The starting design was an 89-residue helical minibinder modelled against the strands and neighbouring loops of a bacterial integrase core domain protein.

Target: MHKLGLKGIRRNKRKYSSYKGTIGKIAPNLIHRDFFAPMPNMKWHTDITEFHLNGEKLYLSPILDGCGGDIVAYSISKHPDMDLVMTMLDKAFVKETALNNCTFHTDQGCQYQNPQYQRALKLQGITQSMSRKGNSMDDV

Starting design: MTLREYLRAVARDFGGVDPARLERFLDQLEANLDAYDDYPLEVLAAYAAIGKVEDDGSPPPEPDVRSSRAATPEGRAHNRRILRRLLRR

This is the structural model for those sequences.
């Protein structure tokens, strides 16, 4: 009974609206399947999850720390847009400082390619990392 | 934040869950960690938002969640490490 449920869960992890006019830069993959860090605030990762609950779609975007899997911050919205990810960043940056040695990993979602997102990371000194398309093993 | 704090907060933000049912789910999760240790964190968040537990402590059928890190043995090992760390806090 333990393993059979996982066959039914294999799916596109990226099913949300994108803004057709938003074209950004792809960051290199700096994680290379090594998401663990010896200290907090060295490796962060995030992904947007779509929920279908009670006839509604909801989107959850947490920041996970590679040192022990701590949840740094999260945001929830009915829309998988820039506000979702920027609110997540705002909450994280209130709580954490000294992020100049942090690598923040995502997939290649359009939100993460947006200049607003990338400028926010650069201001904190955060190095951006992205998975390559079609390589789910690089995702957390 | 702790796993319990996170799941409580996310379930509240989803809305509609009875607080007593949420706390029973969180208690059941902590008492039956081995039954939940292969699930991604986002699936646990969905369970918390539903607030449903089975009488024997097993997880209910998985909700419709799009995003799974549990498709590979490496992803499952990663999820177990995360869950165990969060529960110890």
């Amino acid at each position: 009974m333990h393993k059979l449920g996982l066959k039914g869960i294999r799916r596109n992890k990226r099913k949300y609206s994108s803004y057709k006019g938003t074209i950004g830069k792809i960051a290199p993959n700096l994680i290379h399947r090594d998401f663990f860090a010896p200290m907090p605030n060295m490796k962060w990762h995030t992904d947007i999850t779509e929920f279908h609950l009670n006839g509604e779609k909801l989107y959850l975007s947490p920041i996970l720390d590679g040192c022990g899997g701590d949840i740094v911050a999260y945001s929830i919205s009915k829309h998988p847009d820039m506000d979702l990810v920027m609110t997540m960043l705002d909450k994280a940056f209130v709580k954490e400082t000294a992020l100049n040695n942090c690598t923040f990993h995502t997939d290649q979602g359009c939100q993460y390619q947006n200049p607003q997102y990338q400028r926010a990371l650069k201001l904190q000194g955060i190095t951006q990392s992205m998975s390559r398309k079609g390589n789910s093993m690089d995702d957390v | 934040m702790t796993l319990r704090e996170y799941l409580r907060a996310v379930a509240r933000d989803f809305g509609g869950v009875d607080p007593a049912r949420l706390e029973r789910f969180l208690d059941q999760l902590e008492a039956n960690l081995d039954a939940y240790d292969d699930y991604p964190l986002e699936v646990l968040a969905a369970y918390a938002a539903i607030g449903k537990v089975e009488d024997d402590g097993s997880p209910p059928p998985e909700p419709d969640v799009r995003s799974s890190r549990a498709a590979t043995p490496e992803g499952r090992a990663h999820n177990r490490r995360i869950l165990r760390r969060l529960l110890r806090r």

Binder helix 1 lay along target Ile71, Tyr74 and Ile76, while helix 3 covered target Thr49, Phe51 and Leu64. A binder loop paired its backbone with target Glu50 and His52, and helix 4 reached target Phe35, Gly69 and Val140. All structures and binding effects described here came from computation, not experiment.

Round 1 swapped binder valine 10 to proline and aspartate 64 to asparagine, giving a poorer predicted binder. Val10 had rested against target Tyr74 and Ile76, and binder Asp64 had hydrogen-bonded to target His52. The variant could not be placed reliably, perhaps because proline disrupted helix 1.

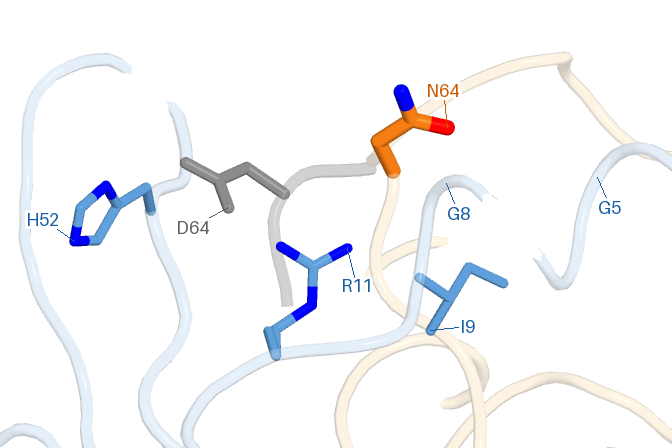
Aspartate 64 to asparagine on the parent's pose near target Arg11 and His52, with the old side chain gray, the new orange and target residues blue. In every panel, a dashed line is a polar contact in that particular model; the text follows the consensus of the predictions, so the two can differ.

Round 2 changed binder histidine 78 to tryptophan, isoleucine 82 to methionine and arginine 89 to isoleucine, and was predicted to improve binding greatly. On helix 4, Trp78 kept histidine's contacts with target Phe35 and Val140 and added Phe36 and Leu64, suggesting that the larger ring filled a hydrophobic patch. Binder Met82 only grazed the target, and the salt bridge from position 89 to target Asp70 disappeared. No swap was isolated, and all three passed into the new parent.

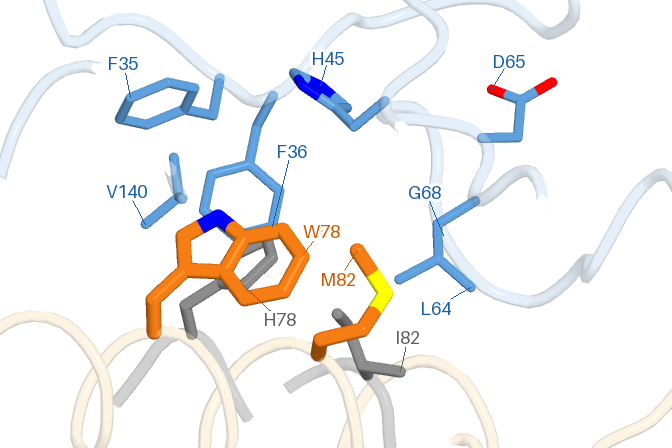
Histidine 78 to tryptophan and isoleucine 82 to methionine, with target Phe35, Phe36, Leu64 and Val140.

In round 3, binder alanine 45 to glutamine, aspartate 64 to tyrosine and arginine 66 to glutamine were together computed to be highly unfavorable. The binder shifted, and its loop lost the backbone pairing with target Glu50 and His52, plus the Glu50 salt bridge. Tyr64 lay against target Lys13 instead, while both glutamines made only glancing contacts.

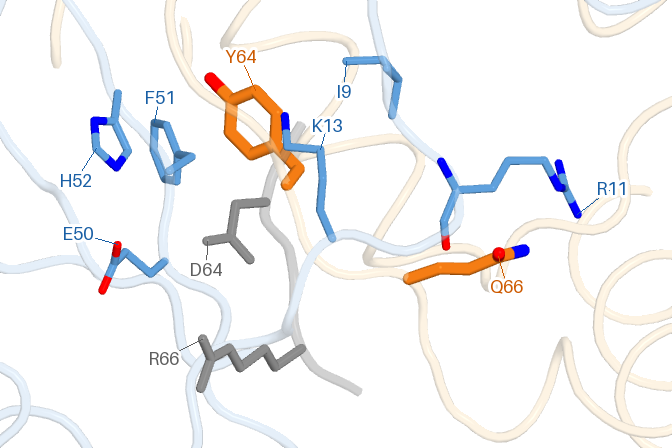
Arginine 66 to glutamine and aspartate 64 to tyrosine in the variant's pose, with target Lys13, Glu50 and His52.

Round 4 swapped binder alanine 9 to glycine and tryptophan 78 to phenylalanine, leaving predicted binding essentially unchanged. Gly9 lost alanine's packing against target Tyr74 but kept the backbone hydrogen bond. Binder Phe78 still met target Phe35, Phe36 and Val140, trading Leu64 for His45, so either aromatic ring appeared to suit this patch. The parent was retained.

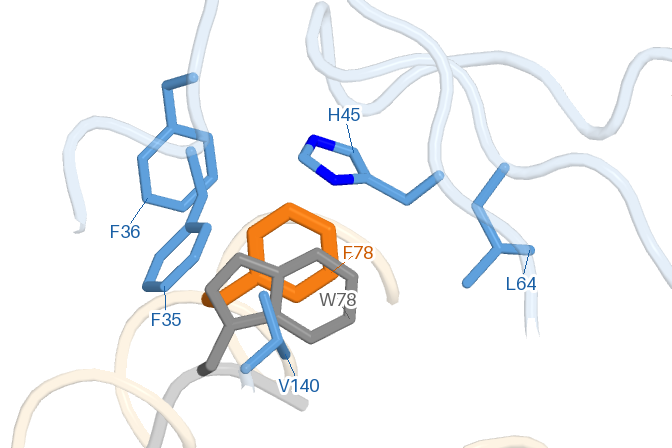
Tryptophan 78 to phenylalanine, among target Phe35, Phe36, His45, Leu64 and Val140.

With binder aspartate 13 to isoleucine, serine 68 to lysine and glutamate 74 to valine, the round 5 variant was expected to be a much weaker binder. The old residues had, respectively, hydrogen-bonded to target Tyr74, hydrogen-bonded to Asp47 and touched Met137. No dependable pose emerged, although removing two hydrogen-bonding side chains was a plausible cost.

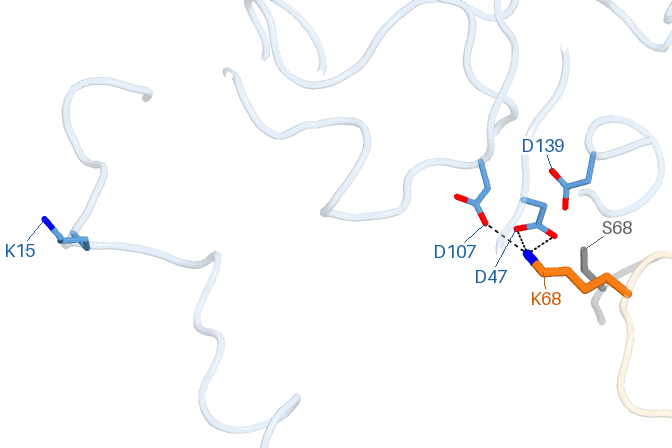
Serine 68 to lysine, near target Lys15 and Asp47.

Round 6 changed binder alanine 9 to leucine, phenylalanine 14 to tyrosine and alanine 71 to valine, and was predicted to impair binding severely. Binder Phe14 had nestled among target Phe51, Leu53, Leu58 and Ile76, where a hydroxyl might be poorly accommodated. Leucine may also have crowded target Tyr74, but the variant's placement was too uncertain to tell.

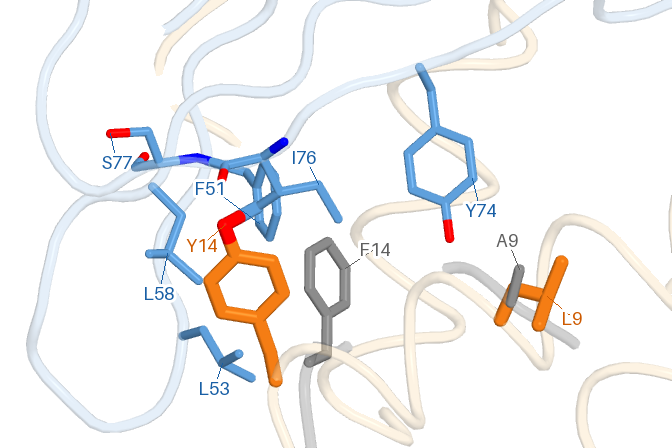
Phenylalanine 14 to tyrosine and alanine 9 to leucine, with target Phe51, Leu58, Tyr74 and Ile76.

Binder leucine 3 to glutamate and proline 63 to phenylalanine made round 7 a far poorer predicted binder. Leu3 had merely brushed target Ile71, and binder Pro63 had no consistent partner. These sparse contacts did not explain the decline or the lack of a reliable pose.

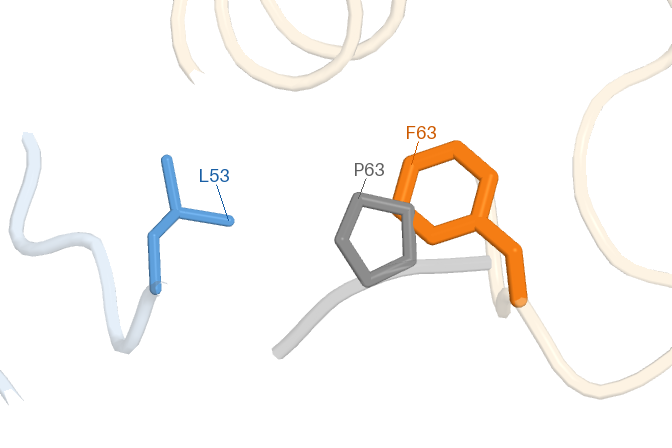
Proline 63 to phenylalanine on the parent's pose, near target Leu53.

Round 8 paired binder leucine 3 to isoleucine with glutamate 74 to tryptophan and was computed to be strongly unfavorable. Binder Ile3 made no lasting contact, while position 74 on helix 4 exchanged target Met137 for Phe35. Binder Trp78 lost target Phe36 and Val140, suggesting that the two tryptophans competed for one patch.

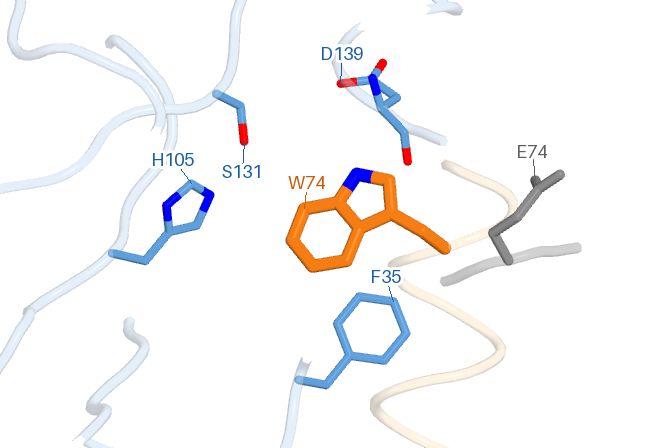
Glutamate 74 to tryptophan in the variant's pose, near target Phe35 and His105.

Round 9 swapped binder serine 68 to arginine and leucine 86 to tyrosine, and a much weaker binder was expected. Ser68 had hydrogen-bonded to target Asp47, and binder Leu86 had lain against target Gly69, Asp70 and Ile71. Both replacements were bulkier and may not have fitted, though there was no trustworthy pose to check.

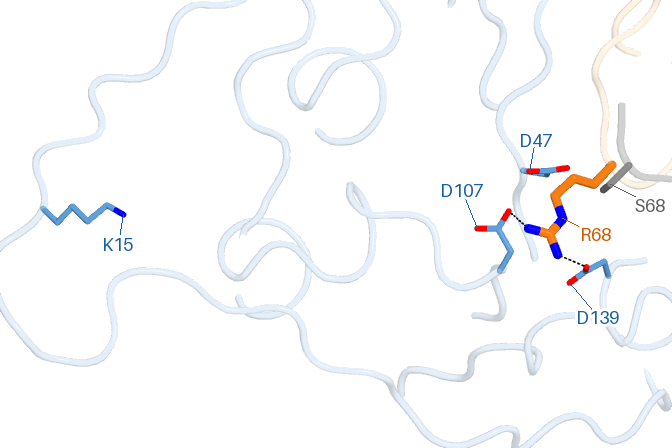
Serine 68 to arginine, near target Lys15, Asp47 and Asp139.

In round 10, binder leucine 41 to arginine and arginine 85 to lysine were predicted to impair binding sharply. The complex was poorly defined, possibly because helix 3 now presented a charge where leucine had met hydrophobic target Leu64. Lysine may also have failed to reproduce binder Arg85's hydrogen bond to the backbone of target Cys67.

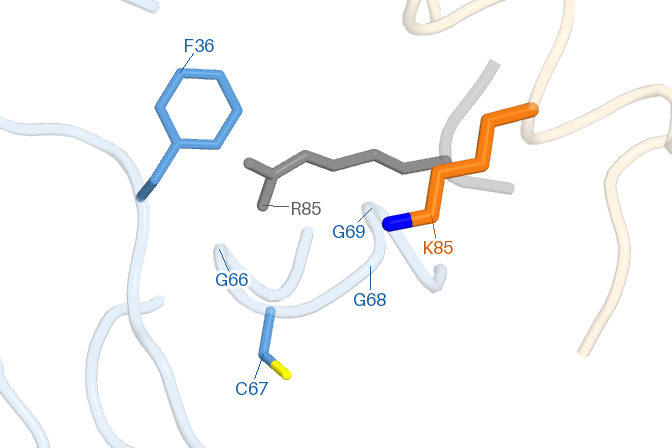
Arginine 85 to lysine, beside target Phe36, Cys67 and Gly68.

Round 11 changed binder alanine 9 to glycine and glutamate 42 to aspartate, giving a better predicted binder. On helix 3, Asp42 stayed against target Thr49 and added a hydrogen bond to it, while binder Gly9 kept its backbone bond to target Tyr74. Because glycine had also featured in the neutral round 4, the shorter carboxylate was the likelier contributor, though it was not tested alone. Both swaps were carried forward.

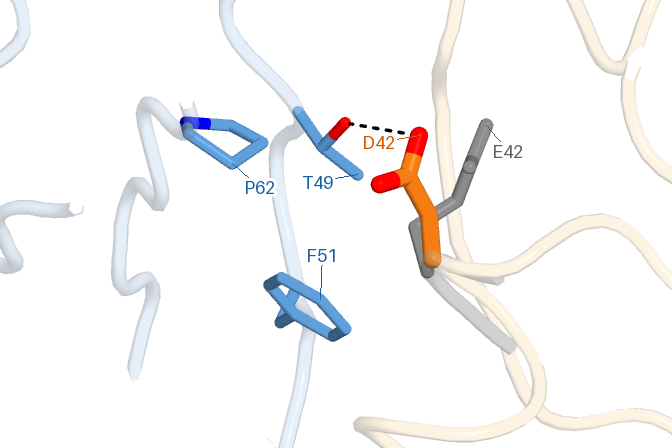
Glutamate 42 to aspartate, with target Thr49, Phe51 and Pro62.

Round 12, binder glycine 9 to leucine with serine 67 to threonine, was computed to be very unfavorable. Ser67 had only skimmed target Asp47 and Thr49, whereas the backbone of binder Gly9 had bonded to target Tyr74. That close approach may have left no room for leucine, and the variant had no credible placement.

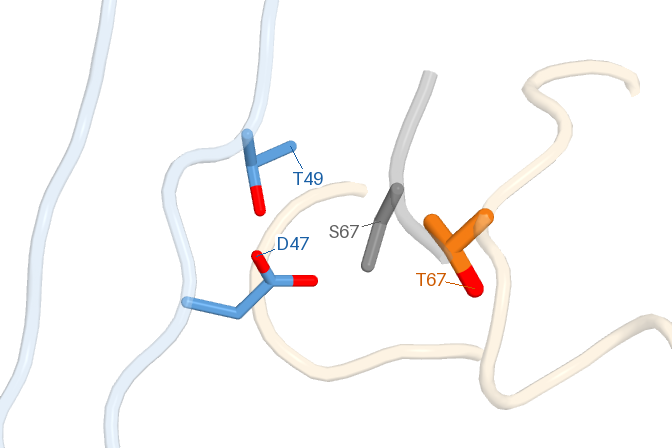
Serine 67 to threonine on the parent's pose, near target Asp47 and Thr49.

Round 13 combined binder tyrosine 6 to phenylalanine, tryptophan 78 to histidine and leucine 87 to phenylalanine, yielding a much poorer predicted binder. In a shifted pose, Phe6 kept target Leu60, Ile71 and Tyr74 but lost Pro62, and binder position 87 remained unengaged. Binder His78 held none of tryptophan's contacts, consistent with that patch preferring a more hydrophobic ring.

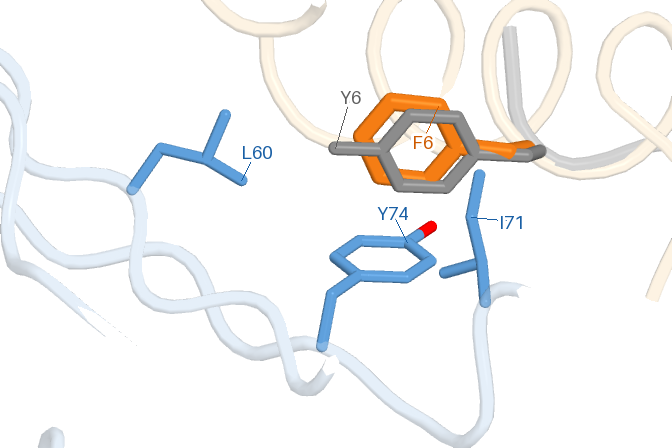
Tyrosine 6 to phenylalanine in the variant's pose, with target Leu60, Ile71 and Tyr74.

Round 14 swapped binder proline 19 to glutamate and isoleucine 89 to arginine, and the variant was expected to be a stronger binder. Where isoleucine had found no regular partner, Arg89 lay against target Gly69 and hydrogen-bonded to its backbone. The pose shifted, and binder Arg69 gained a bond to the backbone of target Asp47. Binder Glu19 stayed off the interface, though replacing proline could have steadied helix 2. Both swaps entered the parent, their contributions unresolved.

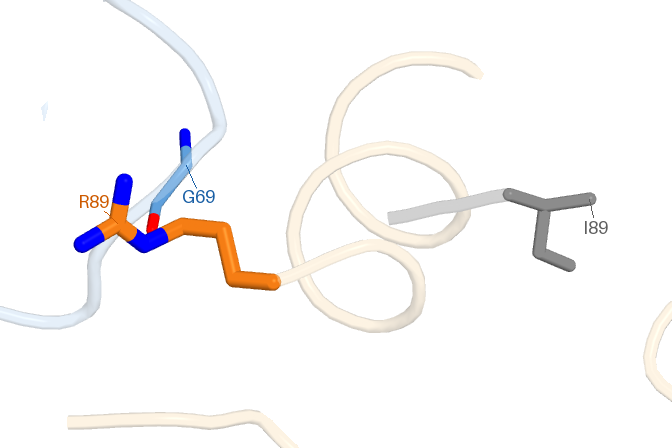
Isoleucine 89 to arginine in the variant's pose, beside target Gly69.

In round 15, binder alanine 35 to serine and proline 63 to aspartate were predicted to impair binding greatly. Neither new loop residue engaged the target, and the proline had only brushed target Lys13. However, the binder moved and lost backbone hydrogen bonds with target Glu50, His52 and Asp70. Proline's rigidity may have helped hold the pairing loop in shape.

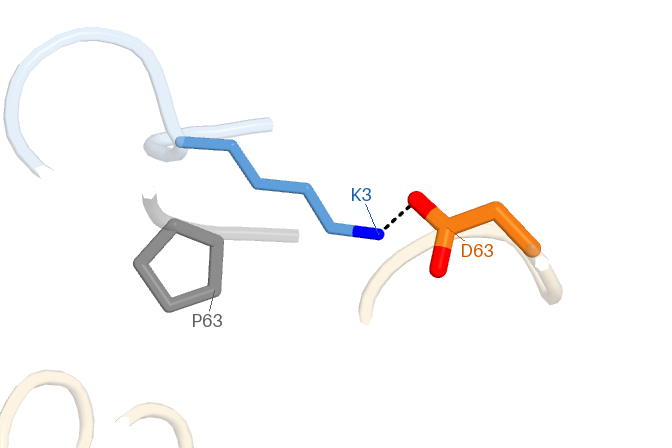
Proline 63 to aspartate in the variant's pose, near target Lys3.

Round 16 changed binder glycine 9 to isoleucine, aspartate 42 to glutamate and arginine 85 to glutamine, a set computed to be highly unfavorable. The old residues had hydrogen-bonded to target Tyr74, Thr49 and Cys67, respectively. With all three sites altered and no convincing pose, the loss could not be assigned to one swap.

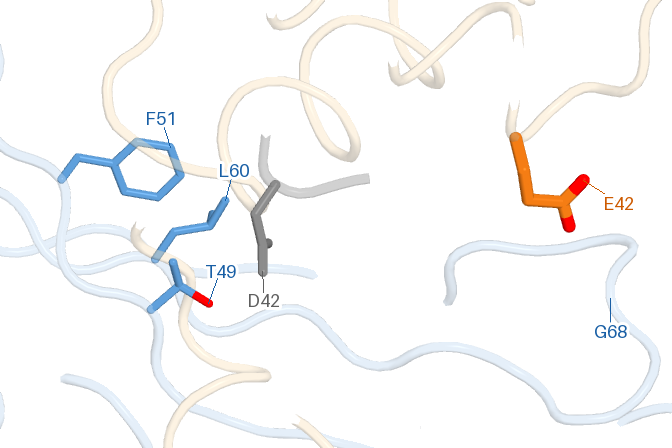
Aspartate 42 to glutamate on the parent's pose, near target Thr49 and Phe51.

Binder proline 63 to leucine and aspartate 64 to glutamate gave a poorer predicted binder in round 17. Leu63 reached target Leu53, and binder Glu64 kept the backbone pairing with target His52 while adding a side-chain hydrogen bond. The pose shifted, however, and binder Arg69 lost its bond to target Asp47. This loss, or a more flexible loop, may have outweighed the local gains.

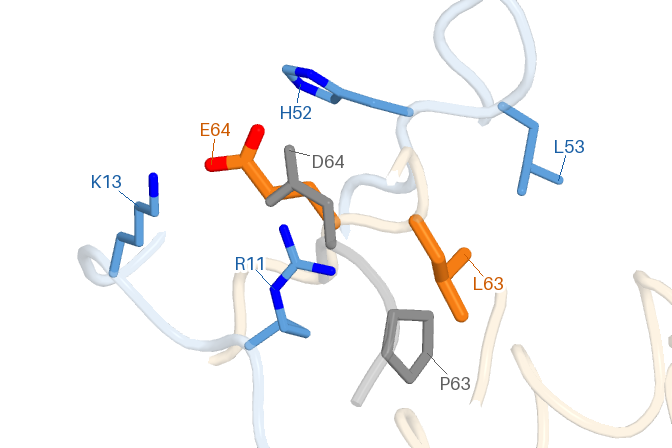
Aspartate 64 to glutamate and proline 63 to leucine, with target His52 and Leu53.

The best design overall came from round 14 and was a far better predicted binder than the start. It carried Gly9, Glu19, Asp42, Trp78 and Met82, with its original Arg89 restored.

Final design: MTLREYLRGVARDFGGVDEARLERFLDQLEANLDAYDDYPLDVLAAYAAIGKVEDDGSPPPEPDVRSSRAATPEGRAWNRRMLRRLLRR

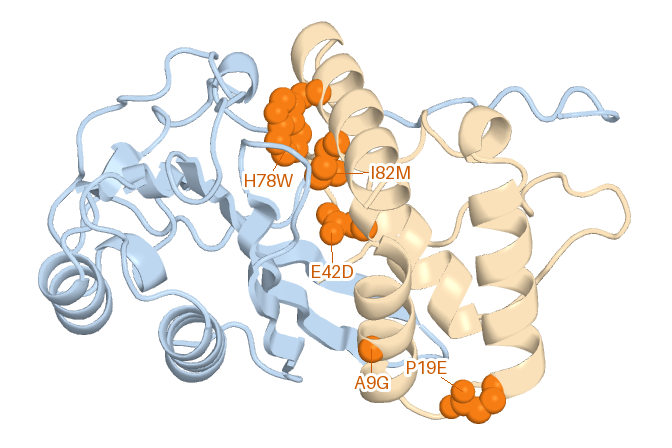
The final complex, with the target pale blue, the binder pale orange and side chains that differ from the start as orange spheres.

Overall, the predictions favored hydrophobic coverage of the target's strands: binder Tyr6 and Val10 against target Tyr74, binder Phe14 among target Phe51, Leu53, Leu58 and Ile76, and binder Leu41 on target Leu64. They also favored tryptophan or phenylalanine at binder position 78, facing target Phe35, Phe36 and Val140. The preferred polar contacts came from short side chains at binder positions 42 and 68, bonding to target Thr49 and Asp47, and from arginines at binder positions 85 and 89, reaching the backbone of target Cys67 and Gly69. Binder Asp64 and Arg66 paired backbones with target His52 and Glu50, with proline preferred just before them.

The changes to avoid, each inferred from combined swaps, were bulk at binder positions 9 and 68, proline within helix 1, polar or charged groups at positions 14 and 41, a second large ring at position 74, and disturbance of the pairing loop.